Design review of a nanobody against a clostridial CarD-like protein

The target was a CarD-like/TRCF RNAP-interacting domain-containing protein from an unclassified Clostridium, possibly a single domain of it. Its site combined strands and loops bearing aromatic side chains with a helical surface of leucines and charged residues.

Target sequence: MNIVNENVNHSVFGTGTIIELKDNKISVQFQESFGTKVFLYPDAFESFLKVSNPIVEQEILQELKVKQQREEVLKEKQRKEQELREKMEKLNPPKKKRVKRT

Starting nanobody: QGQLVESGGGLVQPGGSLRLSCADAGDGFDFHAMAWYRQAPGKERELVARIGNIGYTRYADFVKGRFTISRDNAKSTLYLQMNSLKPEDTAMYYCAREGYSPRTEKTYLYWGQGTRVTVSA

The two are predicted to dock like this:
Amino acid sequence: MNIVNENVNHSVFGTGTIIELKDNKISVQFQESFGTKVFLYPDAFESFLKVSNPIVEQEILQELKVKQQREEVLKEKQRKEQELREKMEKLNPPKKKRVKRT
Amino acid sequence: QGQLVESGGGLVQPGGSLRLSCADAGDGFDFHAMAWYRQAPGKERELVARIGNIGYTRYADFVKGRFTISRDNAKSTLYLQMNSLKPEDTAMYYCAREGYSPRTEKTYLYWGQGTRVTVSA
């Protein structure tokens, strides 16, 4: 999805235009002396930032949902890896070394 | 600066339900993510659920589908429907609004006074 040139509104900075989307970040040119600000994409649209176009808003909501689903899969994979590590340590406890007496 | 007023808390039996409300008297409710936090005696305040300005929701793991966060932007009101309540859900429940400080360029939480939920036989 290409959201460059979409109009946005920020609760503090007011109206702006998305001028770049790169590496999960958007650059937004605001009016007055606020200038260009960089935000995480799509995360910034959870708070403070709204896009004017309702079709684009729905697409952003879908991207947030997809991002959450990926995060949940990753958490589950990490939890399973941790459970396996703990299970392997229980089967193979750390060895105790004999101290040599002199 | 907004003012958040929670209501709907009370005493319920295990397995019961409550609906919490949070009215926001401030401007710009629809720009802000909103959240419910809770704090039991002797514990740190913890996130229960968060809802973004366009309706995206996140829940703490302990919720396990029992609670539903929602918002009505026309009424500037946040809700938490709490079902299948357990004794461990006993806590003060706080409404929170995410704010942005342009001076520090940081987000912060703005808190309500809280509403008490007690789950006891």

All structures and binding outcomes here were predicted computationally, and none was measured in an assay. Numbering is sequential along each chain, with no antibody scheme. Every change was made in the nanobody, and each mutant was compared with its parent, the best design up to that point.

The p.Gly52Ala mutant was predicted to leave the nanobody better able to bind. Gly52 in CDR2 had only grazed target Glu46, whereas alanine rested against it, probably filling a small gap with its methyl group. Binder Phe31 also gained contact with target Phe48, and binder Tyr56 with target Leu61. This mutant became the parent.

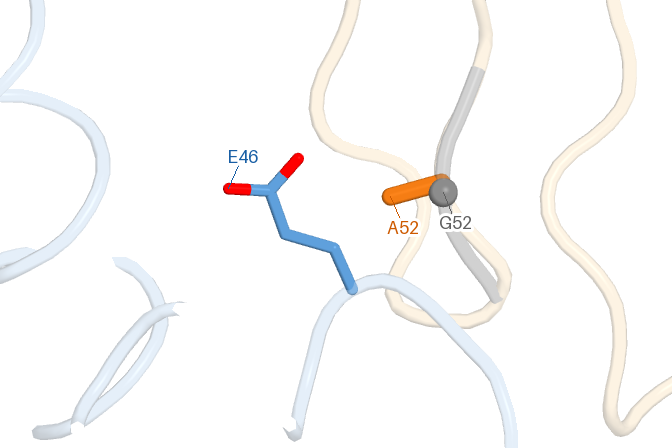
The p.Gly52Ala change beside target Glu46, with the old residue gray, the new one orange and the target blue. Throughout, dashed lines are the polar contacts of just the one model drawn; the text follows the consensus of the predictions, so the two can differ.

With p.Asp30Arg and p.Tyr56Arg in place, predicted binding was far weaker, and the parent stayed. Asp30 had formed a salt bridge with target Lys50, and Tyr56 had lain along target Leu61, Leu64, Lys65 and Gln68. The mutant could not be placed reliably. Either arginine might have been repelled by a nearby target lysine.

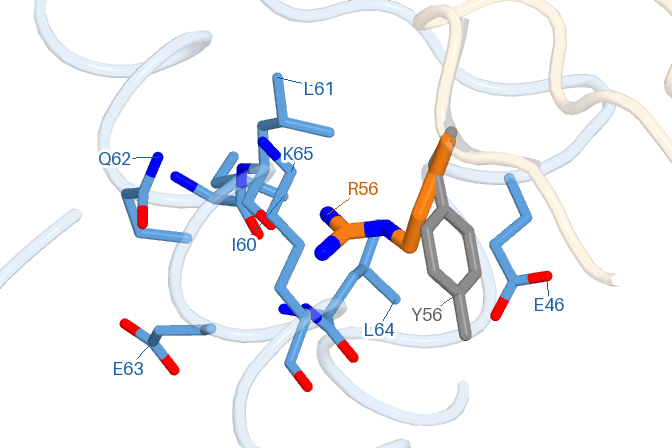
The p.Tyr56Arg change, overlaid on the parent's pose, with target Glu46 and Ile60 through Lys65.

Owing to p.Glu98Ile, the modelled complex weakened, and the change was dropped. Glu98 in CDR3 had leaned on target Phe48. Isoleucine, although more hydrophobic, lost that contact and made a backbone hydrogen bond to target Ser47.

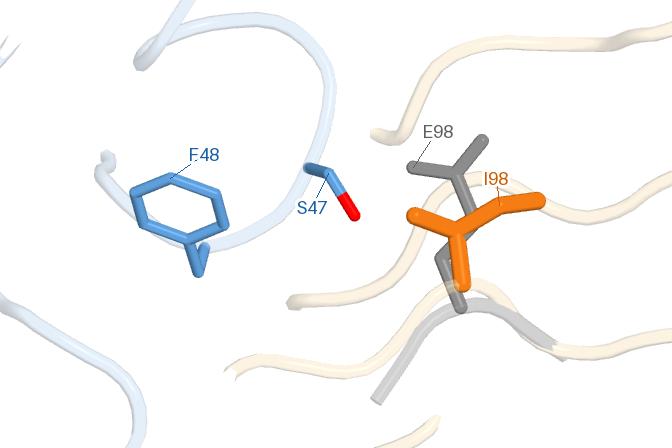
The p.Glu98Ile change with target Ser47 and Phe48.

Next came p.Glu98Met, which hurt predicted binding and was discarded. Methionine settled against target Ser47 instead of Phe48, and binder Phe31 lost its own contact with that ring. A nearby aromatic residue apparently did not make this a hydrophobic position.

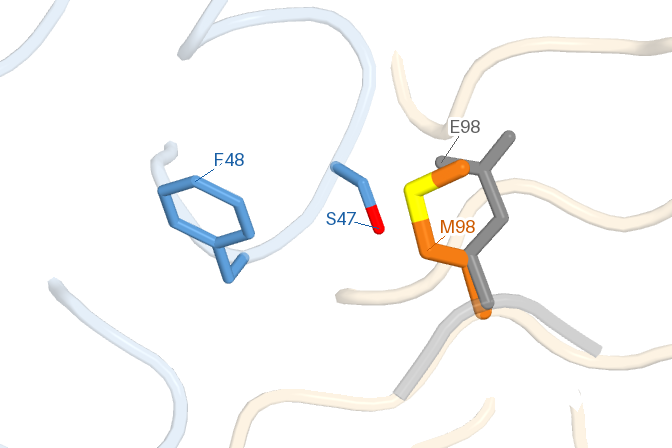
The p.Glu98Met change with target Ser47 and Phe48.

The p.Phe31Leu mutant was expected to be less able to bind and was not kept. Phe31 in CDR1 had spanned target Asn9, His10, Ser11, Phe48 and Lys50. Leucine preserved the main-chain hydrogen bond with Phe48 but packed against only Ser11 and Lys50, suggesting that this surface needed a broad ring to cover it.

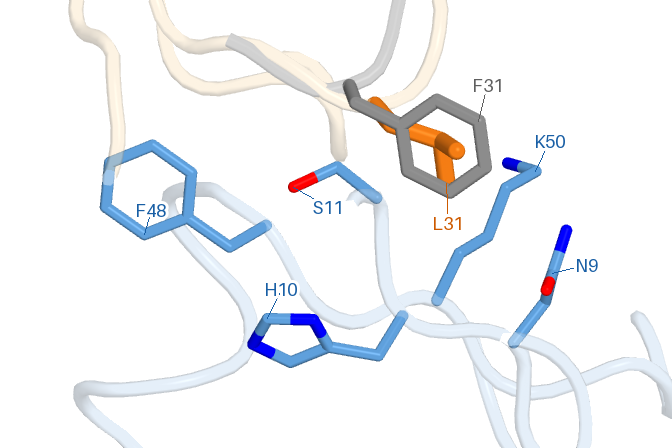
The p.Phe31Leu change among target Asn9, His10, Ser11, Phe48 and Lys50.

With p.His32Tyr and p.Met34Leu in place, computed binding was stronger than the parent's. In CDR1, Tyr32 kept histidine's contact with target Phe48 and also reached target Ser11, touching it and forming a hydrogen bond. Binder Asn53 gained packing with target Glu46, binder Glu98 a hydrogen bond to target Ser47, and binder Glu105 contact with target Lys37. Residue 34 had no lasting target contact in either form, although it could have influenced the loop indirectly. Both changes were carried forward, their contributions unresolved.

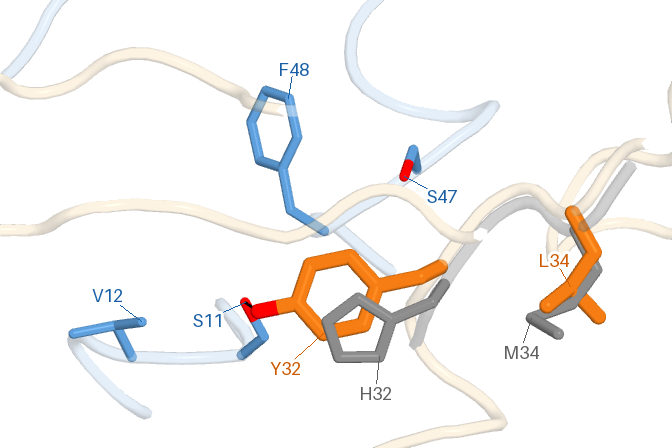
The p.His32Tyr and p.Met34Leu changes with target Ser11, Val12, Ser47 and Phe48.

Owing to p.Tyr100Trp, the predicted complex weakened, so tyrosine stayed. Tyr100 in CDR3 had nestled among target His10, Val12, Phe13, Phe39 and Phe48. Tryptophan lost Phe39, while binder Pro102 lost target Phe13 and binder Glu105 lost target Lys37. The larger ring may have displaced the loop.

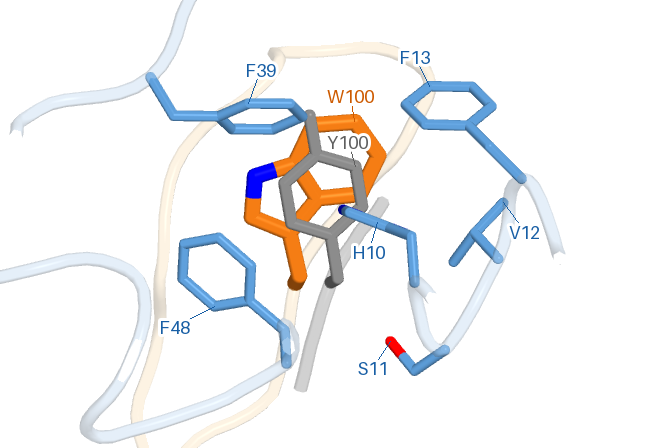
The p.Tyr100Trp change among target His10, Val12, Phe13, Phe39 and Phe48.

The next mutant paired p.Tyr32Leu with p.Tyr100Leu. It hurt predicted binding badly and was set aside. Leu32 kept target Phe48 but lost Ser11, and Leu100 no longer reached target His10 or Phe39. Binder Pro102 also lost target Phe13, and new contacts from binder Glu98 and Glu105 evidently did not compensate. Shorter reach at either position could have contributed.

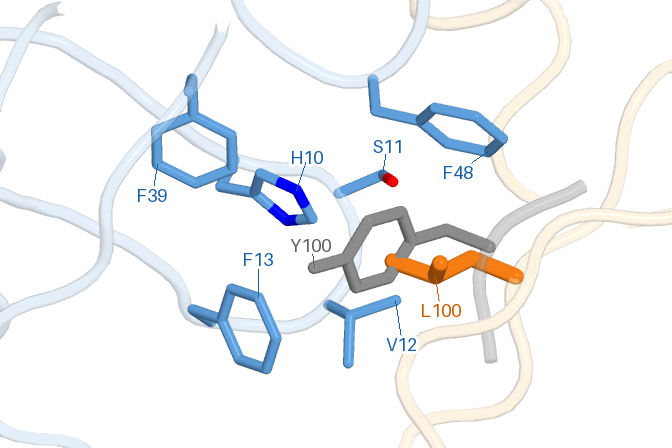
The p.Tyr100Leu change among target His10, Val12, Phe13, Phe39 and Phe48.

The p.Arg103Thr mutant was predicted to bind about as well as the parent, which was retained. Neither side chain at this CDR3 position engaged the target consistently, so the charge appeared dispensable.

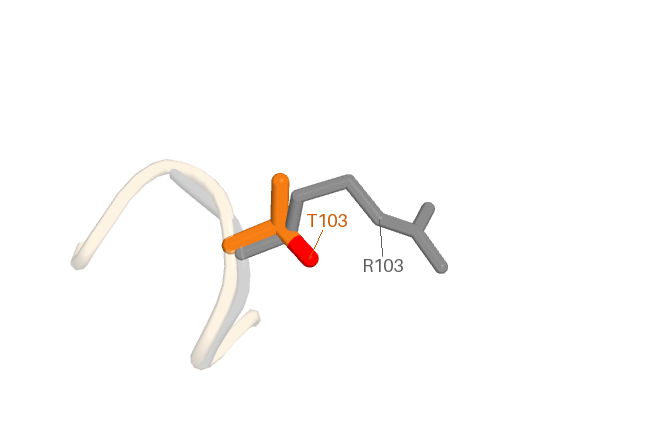
The p.Arg103Thr change, with no target residue near enough to draw.

With p.Phe31Ile and p.Tyr56Arg in place, modelled binding was far weaker, and neither was kept. No dependable arrangement of the complex emerged. The pair removed Phe31's broad coverage and Tyr56's contacts with target Leu61, Lys65 and Gln68. Arg56 had now appeared in two poor mutants, but never alone, and losing the ring at 31 had already proved costly by itself.

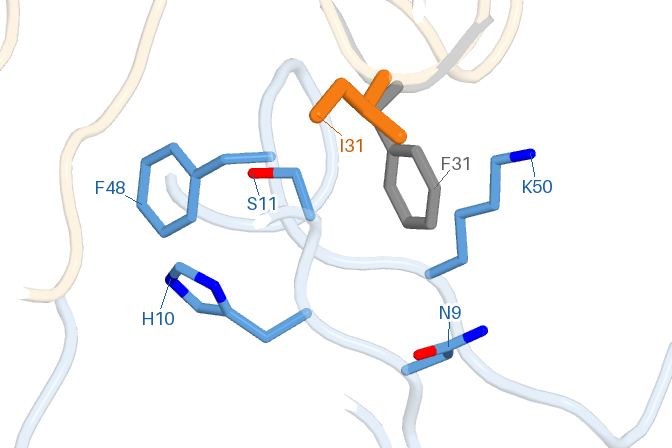
The p.Phe31Ile change, overlaid on the parent's pose, with target Asn9, His10, Ser11, Phe48 and Lys50.

Owing to p.Phe31Tyr and p.Asn53Trp together, the computed complex weakened greatly, and the parent stood. Tyr31 gained a backbone hydrogen bond to target Ser47 but lost His10. Trp53 kept the main-chain bond with target Glu46, yet lost asparagine's packing there and its hydrogen bond to the backbone of target Leu49. Binder Asp30 also lost its salt bridge, and binder Tyr32 its hold on target Ser11. Added bulk probably disturbed CDR1, outweighing new contacts from binder Tyr56 and Arg58.

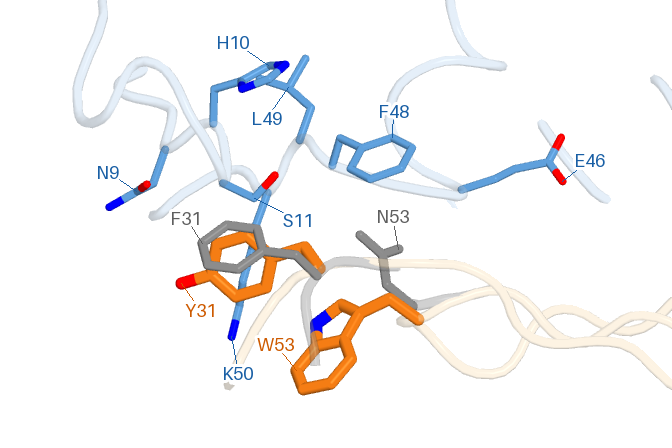
The p.Phe31Tyr and p.Asn53Trp changes with target His10, Ser11, Glu46, Leu49 and Lys50.

Then came p.Tyr56Phe, which left predicted binding about the same and was not adopted. Removing the hydroxyl cost the hydrogen bond to target Gln68, but the ring still lay against target Leu61, Lys65 and Gln68 and added Leu64. Either the bond mattered little or the extra packing offset it.

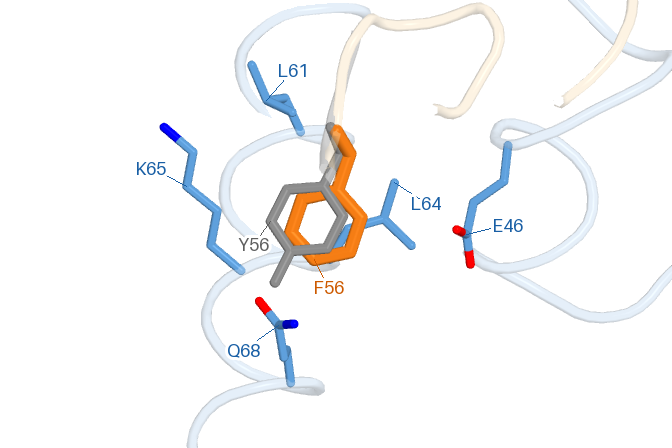
The p.Tyr56Phe change with target Glu46, Leu61, Leu64, Lys65 and Gln68.

The p.Tyr32Arg mutant was expected to be far less able to bind and was rejected. Arginine gave up tyrosine's contacts with target Ser11 and Phe48 and merely brushed Ser47. The links from binder Glu98 to target Ser47 and binder Glu105 to target Lys37 also disappeared. A flexible, charged chain seemed a poor substitute for a ring here.

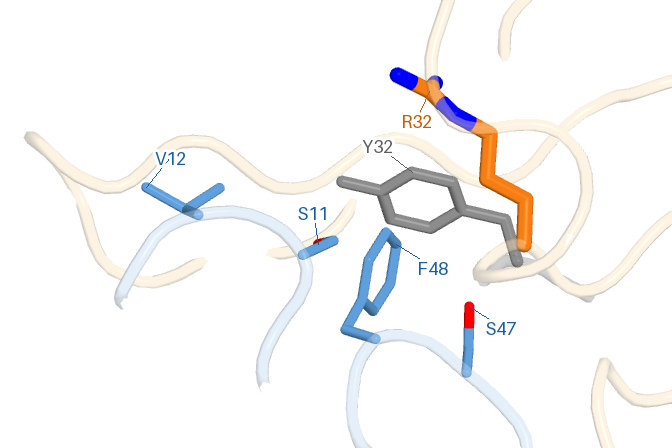
The p.Tyr32Arg change with target Ser11, Val12, Ser47 and Phe48.

With p.Tyr56Asn and p.Ser101Asp in place, predicted binding was stronger, and both entered the parent. Asn56 kept target Leu61, gave up Lys65 and Gln68, and hydrogen-bonded to Glu46. Its CDR2 neighbors adjusted: Ile54 reached target Leu64, Thr57 made a backbone hydrogen bond to target Gln68, and Arg58 moved its salt bridge from target Glu46 to Glu71. The smaller residue may have let CDR2 settle against the helix. Residue 101 in CDR3 had no persistent target contact before or after, but an indirect contribution remained possible.

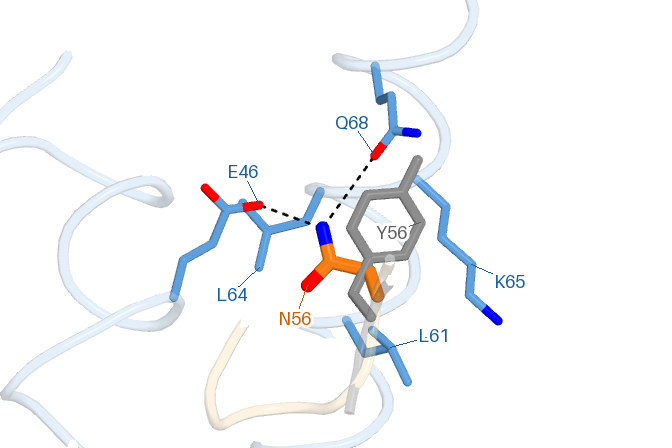
The p.Tyr56Asn change with target Glu46, Leu61, Leu64, Lys65 and Gln68.

Owing to p.Asp30Tyr and p.Phe31Gln, the modelled complex weakened sharply, and both were dropped. The mutant's position was too uncertain to assign contacts. Removing both the acid paired with target Lys50 and the adjacent ring plausibly left CDR1 poorly anchored.

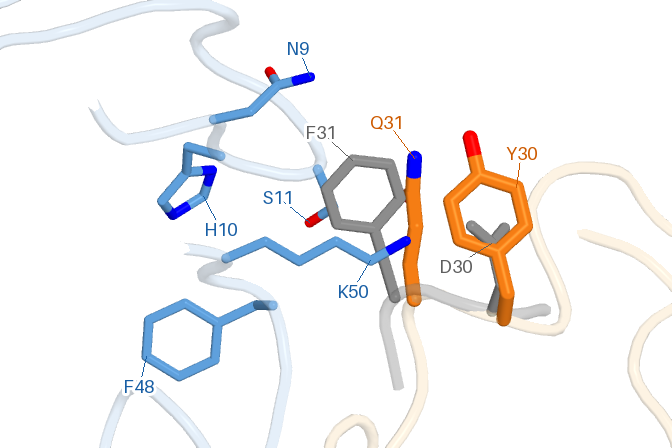
The p.Asp30Tyr and p.Phe31Gln changes, overlaid on the parent's pose, with target Asn9, His10, Ser11, Phe48 and Lys50.

The p.Ala52Leu change followed. It hurt predicted binding, so alanine stayed. Leucine still touched target Glu46, but binder Asn56 lost its hydrogen bond to that residue. With glycine and leucine both faring worse, the space appeared best suited to a methyl group.

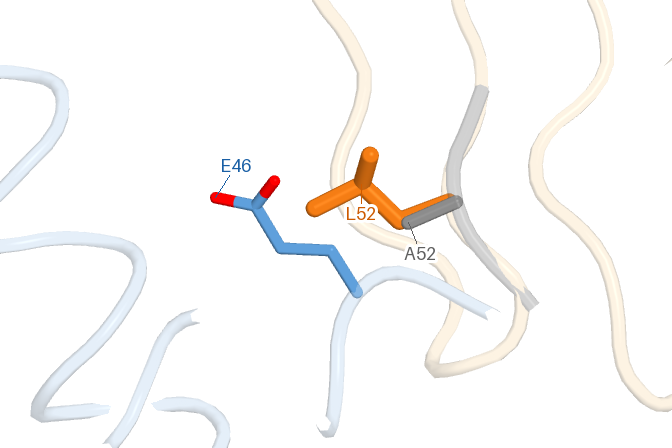
The p.Ala52Leu change beside target Glu46.

The mutant with p.Ala33Gly and p.Ile54Asn was predicted to be far less able to bind and was discarded. Ala33 had made a backbone hydrogen bond to target Ser47, and Ile54 had sat among target Glu57, Ile60, Leu61 and Leu64. No trustworthy binding geometry was found. Glycine may have loosened CDR1, or polar asparagine may have suited that largely hydrophobic patch poorly.

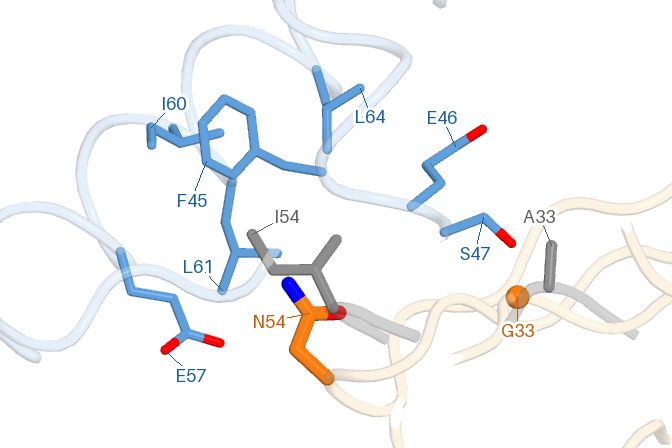
The p.Ala33Gly and p.Ile54Asn changes with target Ser47, Glu57, Ile60, Leu61 and Leu64.

With p.Arg58Tyr in place, computed binding was about the same, and the parent was retained. Tyrosine kept contact with target Gln68 and exchanged the salt bridge to target Glu71 for packing and a hydrogen bond with Glu46, apparently an even trade.

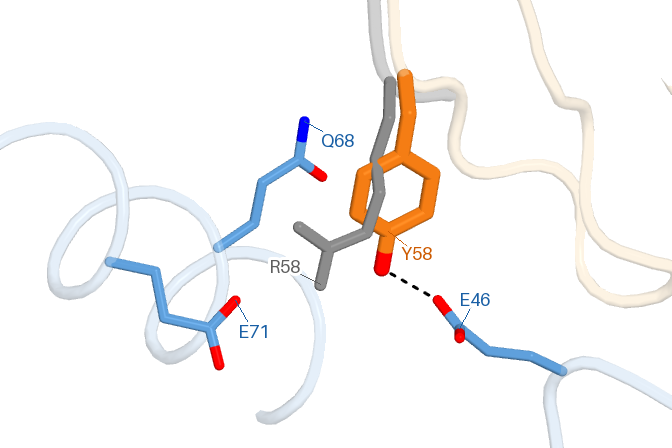
The p.Arg58Tyr change with target Glu46, Gln68 and Glu71.

The best design overall carried p.His32Tyr, p.Met34Leu, p.Gly52Ala, p.Tyr56Asn and p.Ser101Asp. It was predicted to bind far better than the starting nanobody, with a confidently modelled interface.

Final nanobody: QGQLVESGGGLVQPGGSLRLSCADAGDGFDFYALAWYRQAPGKERELVARIANIGNTRYADFVKGRFTISRDNAKSTLYLQMNSLKPEDTAMYYCAREGYDPRTEKTYLYWGQGTRVTVSA

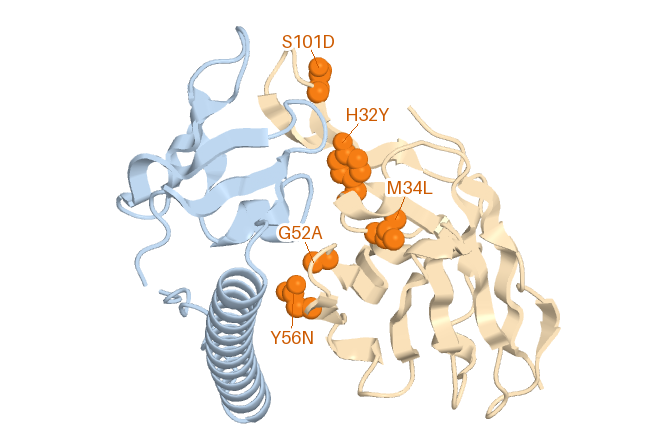
The final complex, with the target pale blue, the nanobody pale orange and side chains differing from the start as orange spheres.

The predictions favored three binder aromatics around target Phe48 and the stretch from Asn9 to Phe13: phenylalanine at 31, tyrosine at 32 reaching target Ser11, and tyrosine at 100. Around these, glutamate was preferred at binder position 98, and binder Asp30 and Glu105 paired with target Lys50 and Lys37. In CDR2, the favored design surrounded target Glu46 with Arg50, a small Ala52 and the amides Asn53 and Asn56, while hydrophobic Ile54 met the helix. The preferences at 30, 53 and 54, and for asparagine at 56, rested on paired changes and were less certain.

The predictions argued against leucine at binder position 31 or 52, arginine at 32, tryptophan at 100 and hydrophobic replacements at 98, and more tentatively against arginine at 56. Binder positions 58 and 103 each tolerated the one substitution tried and appeared to leave room for variation.